Q: The target is ribulose-phosphate 3-epimerase from Mobiluncus mulieris: MKIKIYPSVLNCDQMHFADQLNAIDSADGVHLDIMDNHFVPNLTWGLPTAQAVVKSTTLPVDAHLMIDNPDRWAPEYAKAGCSIVSFHFEAAKAPLRTAEAIRELGAKPGIALNPATPVSVLADILPRFDQVLLMSVEPGFGGQGFIPEVYPKIKRLRKMIEEARLSTDIEVDGGISDKNIAKVVEAGANVIVAGSFVFKREPARAIAKLREIAVGVR

The starting design is a 90-residue minibinder: QLIGGLTRNEFMDEAEDLLDDIEDAANKVKQDPTKKNIKKFKKAQKALKDHLKKSGVKIEKKDLKYLEGDAQQFDVDKVLKAILKVVDAR

In silico complex, binder last:
Amino acid sequence: MKIKIYPSVLNCDQMHFADQLNAIDSADGVHLDIMDNHFVPNLTWGLPTAQAVVKSTTLPVDAHLMIDNPDRWAPEYAKAGCSIVSFHFEAAKAPLRTAEAIRELGAKPGIALNPATPVSVLADILPRFDQVLLMSVEPGFGGQGFIPEVYPKIKRLRKMIEEARLSTDIEVDGGISDKNIAKVVEAGANVIVAGSFVFKREPARAIAKLREIAVGVR
Amino acid sequence: QLIGGLTRNEFMDEAEDLLDDIEDAANKVKQDPTKKNIKKFKKAQKALKDHLKKSGVKIEKKDLKYLEGDAQQFDVDKVLKAILKVVDAR
Repeated sequence: MKIKIYPSVLNCDQMHFADQLNAIDSADGVHLDIMDNHFVPNLTWGLPTAQAVVKSTTLPVDAHLMIDNPDRWAPEYAKAGCSIVSFHFEAAKAPLRTAEAIRELGAKPGIALNPATPVSVLADILPRFDQVLLMSVEPGFGGQGFIPEVYPKIKRLRKMIEEARLSTDIEVDGGISDKNIAKVVEAGANVIVAGSFVFKREPARAIAKLREIAVGVR
Repeated sequence: QLIGGLTRNEFMDEAEDLLDDIEDAANKVKQDPTKKNIKKFKKAQKALKDHLKKSGVKIEKKDLKYLEGDAQQFDVDKVLKAILKVVDAR
């Protein structure tokens, strides 16, 4: 199972966004947090920024939609050229139709869960998604501490995926650093989102450190 | 090519780890400003200062407040940028 490191640009220097994207070019993708100040108590970027990011990097763009009404908006991020479009189970009224719309536009649909939402809600719909995103902090802000109750949640989800004989990726987002990435990967995650750890360091070296630790799990 | 007997990557990896230690200690002081926590914060600051001194890396005077200041004044991003400016100017 290949380990992927997706730096979150939430905490980058937004006045120099293009330079920040270049600084993470050794990563496997770019994690773009979309917040509407309704689903979460914060506001970030919309479609014009997503389009600009897609045009400014050769990496896949992993859009994480923390917005109300993703049924309406998620297909627009696929149309913008995002490679993966994840929306929250808690926000969607028609998650299966929304996943299909994303896939028909050429992107991979992902489903995201808040920390308190059990993975069992996915039991009947898991095959419709290429990625499950587990929040390891309450969504809305960077720099929060990792919630350790997520470790057994990752293990349960990996078991569900294996028992269903699926190739679904498990993405974990929130509070990840060199101190906890080994346990996150050991629990069964293979897509790792790291924000402040990367941008509070020299990004290329931070990514290399995370990858070395993650690949070395065994 | 060497910085105090270390490659650039070895020097920067240690500097970045020491910066994390200072940030963790600063956050503990902000949460609970006991004499013991303040002493731990100052000790973490000294560890980075000693690493810089041993390696001959002298950050500019205007940036010293972000390293040597109290827990509220410490700024990991500005100290990192100040270190990189010196390291990459060679």

How does it sit on the target?

A: The predictions give it no reliable placement. All structures here, and all verdicts on whether an edit strengthens, weakens or preserves binding, are computed rather than measured. Each design is made from the running best and compared with it.

Q: The binder's Asn9, in helix 1, has no defined contacts yet. Would you expect Asn9Asp to destabilise the complex?

A: No, the complex is likely stabilised, and this becomes the running best. Asp9 forms a salt bridge with the target's Arg205, which may help settle a binder that lacked a clear position.

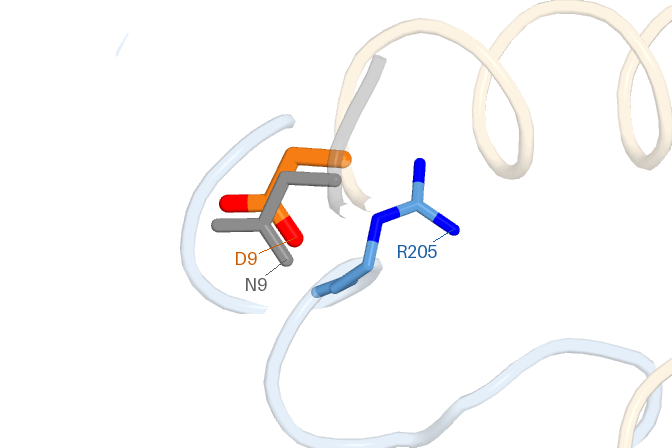
Asn9Asp beside target Arg205, with the old side chain gray, the new one orange and target residues blue. Dashes in these pictures mark polar contacts in a single prediction; the text counts only contacts that most of the models share.

Q: In helix 1, Glu16 rests against the target's Arg201, forms salt bridges with Arg201 and Arg205, and hydrogen-bonds to Glu202's backbone, near that residue's negative charge. The binder's Asp17 pairs with target Arg201 and Lys209, close to the acidic Asp178. Do Glu16Trp and Asp17Trp together tend to improve or spoil binding?

A: They are predicted to spoil it badly, so neither is kept. The binder can no longer be placed reliably. Two bulky, neutral rings probably cannot replace acids among these positive charges, though the edits' separate effects are unclear.

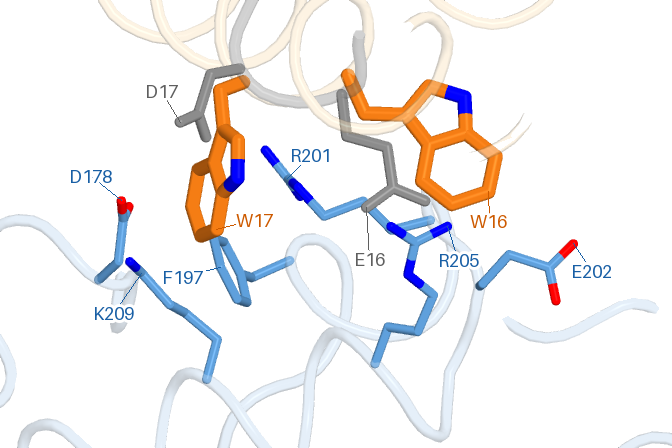
Glu16Trp and Asp17Trp with target Asp178, Phe197, Arg201, Glu202, Arg205 and Lys209.

Q: Does Asp17Tyr alone, replacing that partner of target Arg201 and Lys209, hurt binding?

A: Yes, predicted binding falls sharply, and Asp17 stays. No convincing arrangement emerges even with Glu16 intact, suggesting that position 17 needs its charge, has little room for a ring, or both.

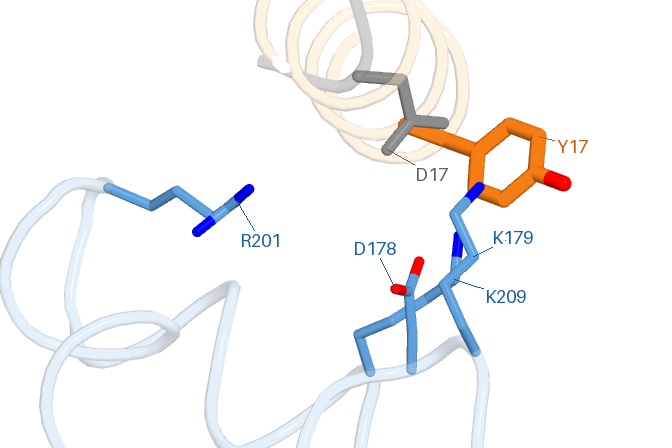
Asp17Tyr with target Asp178, Lys179, Arg201 and Lys209.

Q: The binder's Asp9 and Glu16 both pair with target Arg205, and Glu16 also holds Arg201. Would you expect Asp9Tyr with Glu16Gln to destabilise the complex?

A: Yes, it is likely much less stable, so the running best stands. The binder's position becomes uncertain. Removing two negative charges beside the arginines is a plausible cause, but neither edit can be blamed alone.

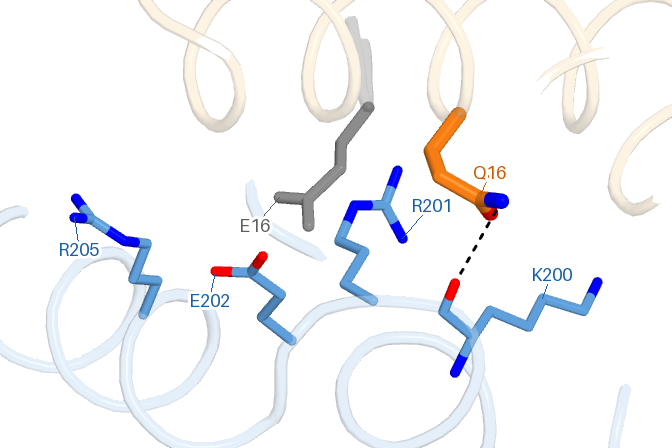
Glu16Gln with target Lys200, Arg201, Glu202 and Arg205.

Q: Does Glu16Arg by itself, at the same contact with target Arg201 and Arg205, improve or spoil binding?

A: It is expected to spoil it severely, and Glu16 remains. There is no dependable bound structure to inspect, but a positive side chain would presumably repel both arginines that glutamate attracts.

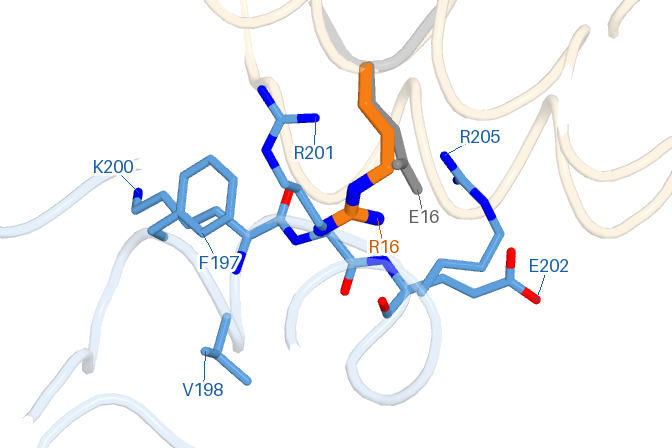
Glu16Arg laid onto the earlier design's pose, with target residues including Arg201, Glu202 and Arg205.

Q: Met12, in binder helix 1, lies against the target's Arg205. Does Met12Leu hurt binding?

A: No, it helps in the prediction and is carried forward. Leu12 lies against Arg205 too. Elsewhere, binder Asp13 loses a salt bridge to target Lys209, and binder Glu16 is no longer near the charge of target Glu202. Less repulsion, or leucine's lower flexibility, may account for the gain.

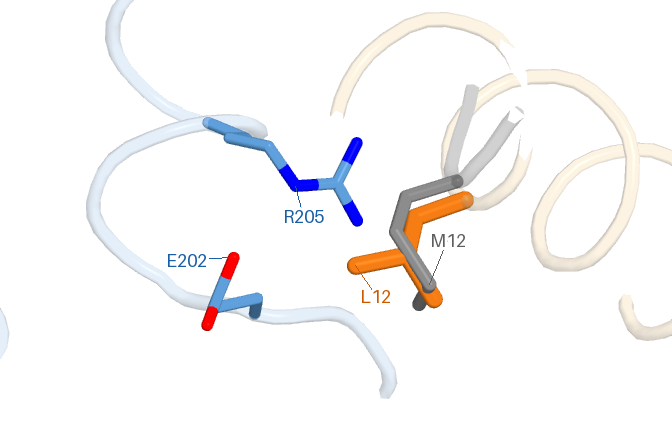
Met12Leu with target Glu202 and Arg205.

Q: Further along helix 1, Glu23 leans on the target's Lys200 and forms a salt bridge with it. Would you expect Glu23Asp to destabilise the complex?

A: No, it likely stabilises it, giving a new running best. Asp23 keeps the salt bridge but gives up the packing. The charge seems to suffice here, although the contacts do not explain why the shorter acid does better.

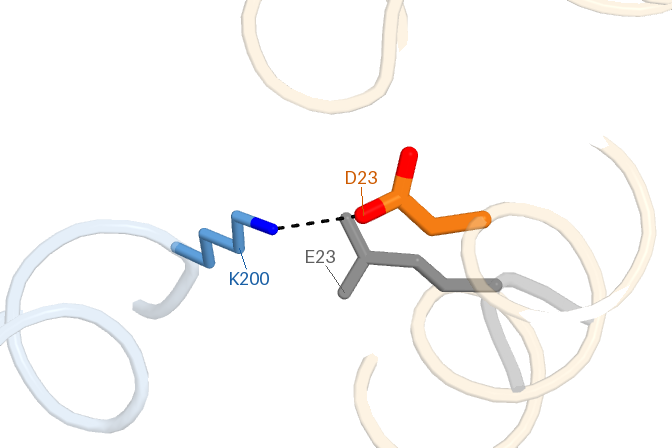
Glu23Asp beside target Lys200.

Q: Asp20, also in helix 1, shares the target's Arg201 with Glu16 as a salt-bridge partner. Do Glu16Leu and Asp20Gly together improve or spoil binding?

A: They greatly weaken modelled binding and are dropped. The binder has no clear seat on the target. Arg201 would lose two acidic partners, and glycine may also loosen the helix, but this design cannot separate those effects.

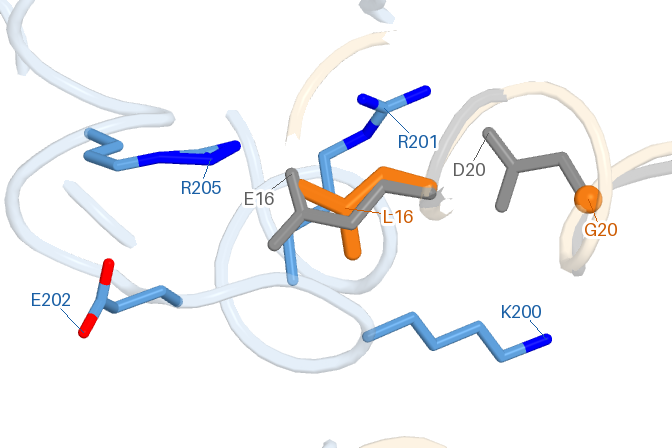
Glu16Leu and Asp20Gly laid onto the earlier design's pose, with target Lys200, Arg201, Glu202 and Arg205.

Q: Does Asp20Glu alone, lengthening that partner of target Arg201, hurt binding?

A: No, it is predicted to help, and it joins the running best. Glu20 still pairs with Arg201 and also reaches the target's Lys179. The added salt bridge may outweigh its closeness to the target's negative Asp178.

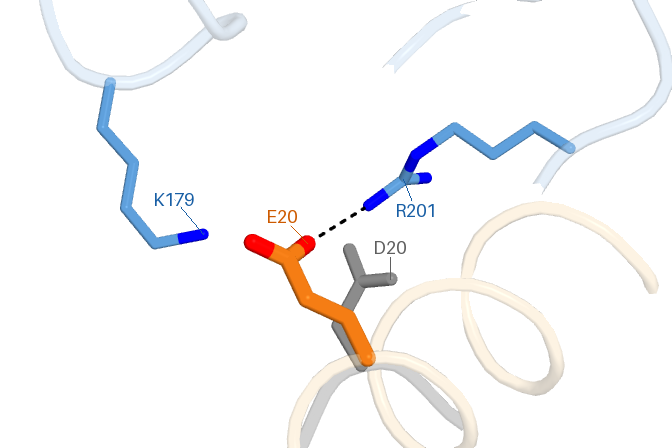
Asp20Glu with target Lys179 and Arg201.

Q: In binder helix 4, Leu80 packs against the target's Arg201. Would you expect Leu80Asp to destabilise the complex?

A: Yes, likely by a wide margin, so Leu80 stays. No trustworthy placement remains. Although acids suit Arg201 elsewhere, this position probably needs a nonpolar surface against the arginine, and a partly buried charge could also disturb the binder's fold.

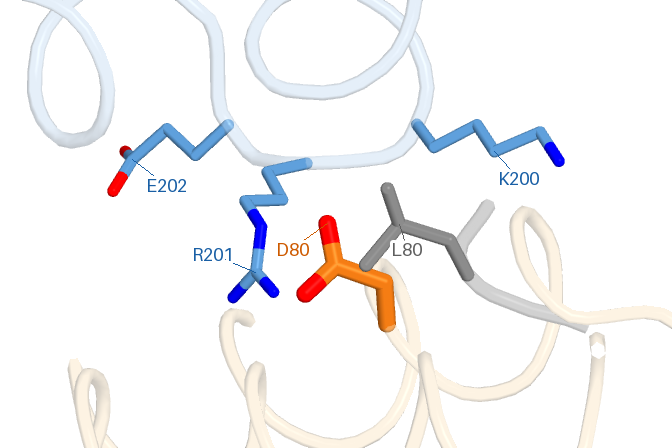
Leu80Asp with target Lys200, Arg201 and Glu202.

Q: In the running best, Asp9 now only grazes target Arg205. Does Asp9Glu tend to improve or spoil binding?

A: It spoils computed binding considerably and is not kept. Glu9 has the same charge and similarly faint contact with Arg205, so the contacts leave this large drop unexplained.

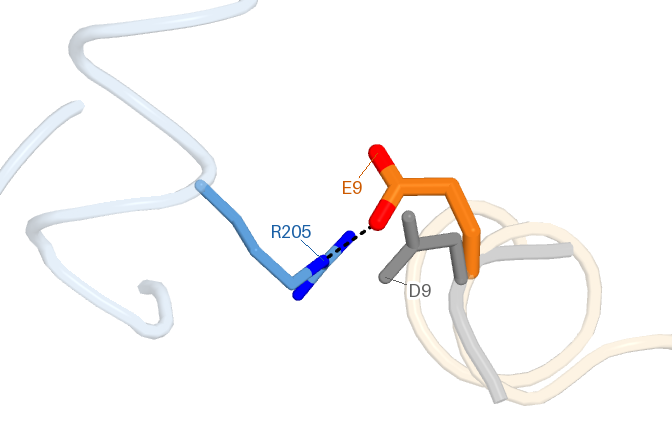
Asp9Glu beside target Arg205.

Q: Arg8, in binder helix 1, forms a salt bridge with target Glu202, near the positive Arg205. The binder's Asp17 still pairs with target Arg201, near Asp178. Do Arg8Asn and Asp17Trp hurt binding?

A: Yes, predicted binding suffers heavily, and both are discarded. The complex has no well-defined arrangement. That echoes the earlier designs with a ring at position 17, though losing Arg8's salt bridge may contribute.

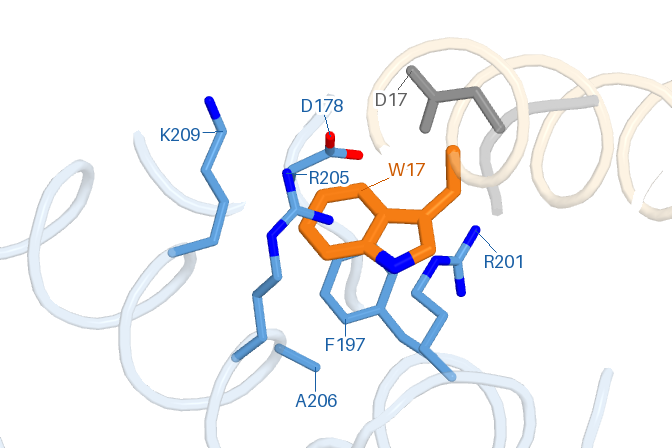
Asp17Trp with target residues including Asp178, Arg201, Arg205 and Lys209.

Q: Val76, in binder helix 4, sits against the target's Lys200. Would you expect Val76Tyr to destabilise the complex?

A: Yes, it is likely strongly destabilised, so Val76 is retained. Where the binder sits becomes unclear. Tyrosine may simply be too large for the space valine fills beside the lysine.

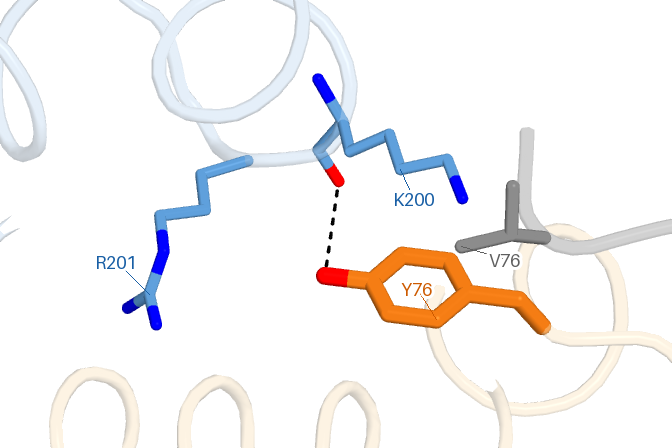
Val76Tyr with target Lys200 and Arg201.

Q: Leu84, on the same helix, only brushes target Glu202. Does Leu84Tyr improve or spoil binding?

A: It is predicted to spoil it, though less drastically, and the running best is unchanged. Tyr84 presses against Glu202 and hydrogen-bonds to its backbone. Target Lys200 gains a salt bridge with binder Asp77 and packing from Leu80, but loses its bridge to Asp23, while binder Asp88 is no longer near Glu202's charge. The ring may shift the interface at a cost the new contacts do not repay.

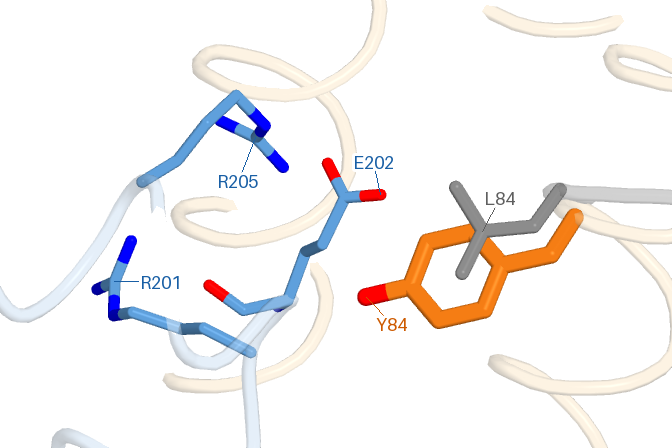
Leu84Tyr with target Arg201, Glu202 and Arg205.

Q: The binder's Asp9 hardly reaches target Arg205, and its Asp77, in helix 4, just skims target Phe199 and Lys200. Do Asp9Asn and Asp77Asn together hurt binding?

A: No, they are expected to help, and both are kept. Asn9, the starting residue again, hydrogen-bonds to Arg205, while Asn77 stays in light contact with Phe199 and Lys200. Neither edit can take sole credit, but a charge at position 9 seems dispensable in this background.

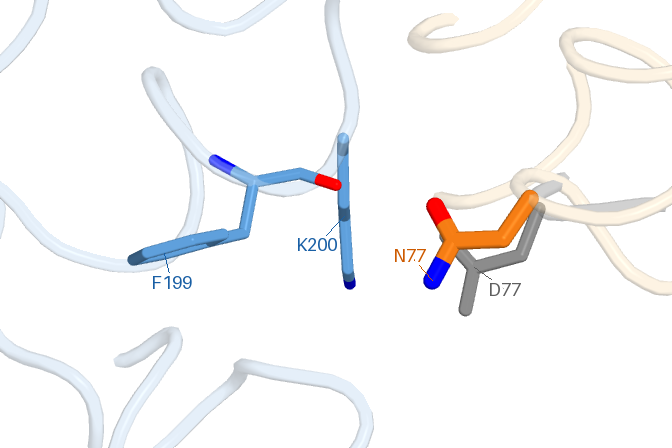
Asp77Asn with target Phe199 and Lys200.

Q: Which design is best overall?

A: The one carrying Met12Leu, Asp20Glu, Glu23Asp and Asp77Asn relative to the start: QLIGGLTRNEFLDEAEDLLEDIDDAANKVKQDPTKKNIKKFKKAQKALKDHLKKSGVKIEKKDLKYLEGDAQQFDVNKVLKAILKVVDAR

Its predicted binding is far better than the starting design's, with a confidently modelled interface along helices 1 and 4. Here binder Asp13 pairs with target Arg205, and Glu20 keeps its bridge to target Arg201 but not to Lys179.

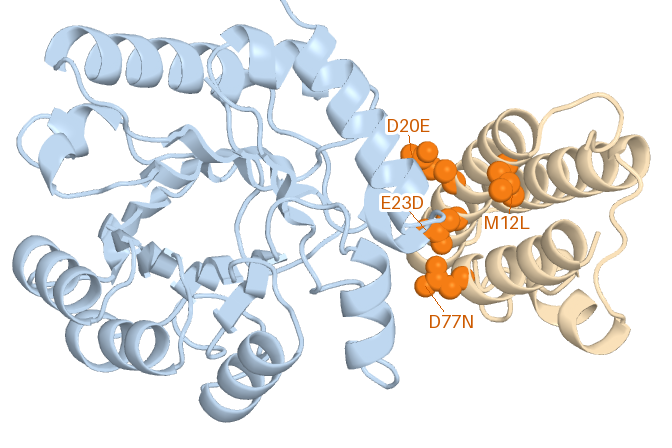
The whole final complex, with the target pale blue, the binder pale orange and side chains that differ from the start as orange spheres.

Q: What does this target want from a binder?

A: The predictions favor a row of acids on helix 1 facing the target's Lys200, Arg201 and Arg205. Binder Glu16 is central, engaging both arginines and the backbone of target Glu202, supported by Asp13, Asp17, Glu20 and Asp23. Length matters as well as charge: glutamate is preferred at 20 and aspartate at 23. At one end, binder Arg8 pairs with target Glu202, and position 9 suits a short polar residue, Asn or Asp depending on background.

They also favor compact nonpolar side chains against those same basic target residues: Leu12 on Arg205, Val76 on Lys200 and Leu80 on Arg201. They argue against reversing the charge at binder position 16, removing acids in pairs from the middle of helix 1, placing aromatic rings at 17, 76 or 84, and putting aspartate at 80 or glutamate at 9.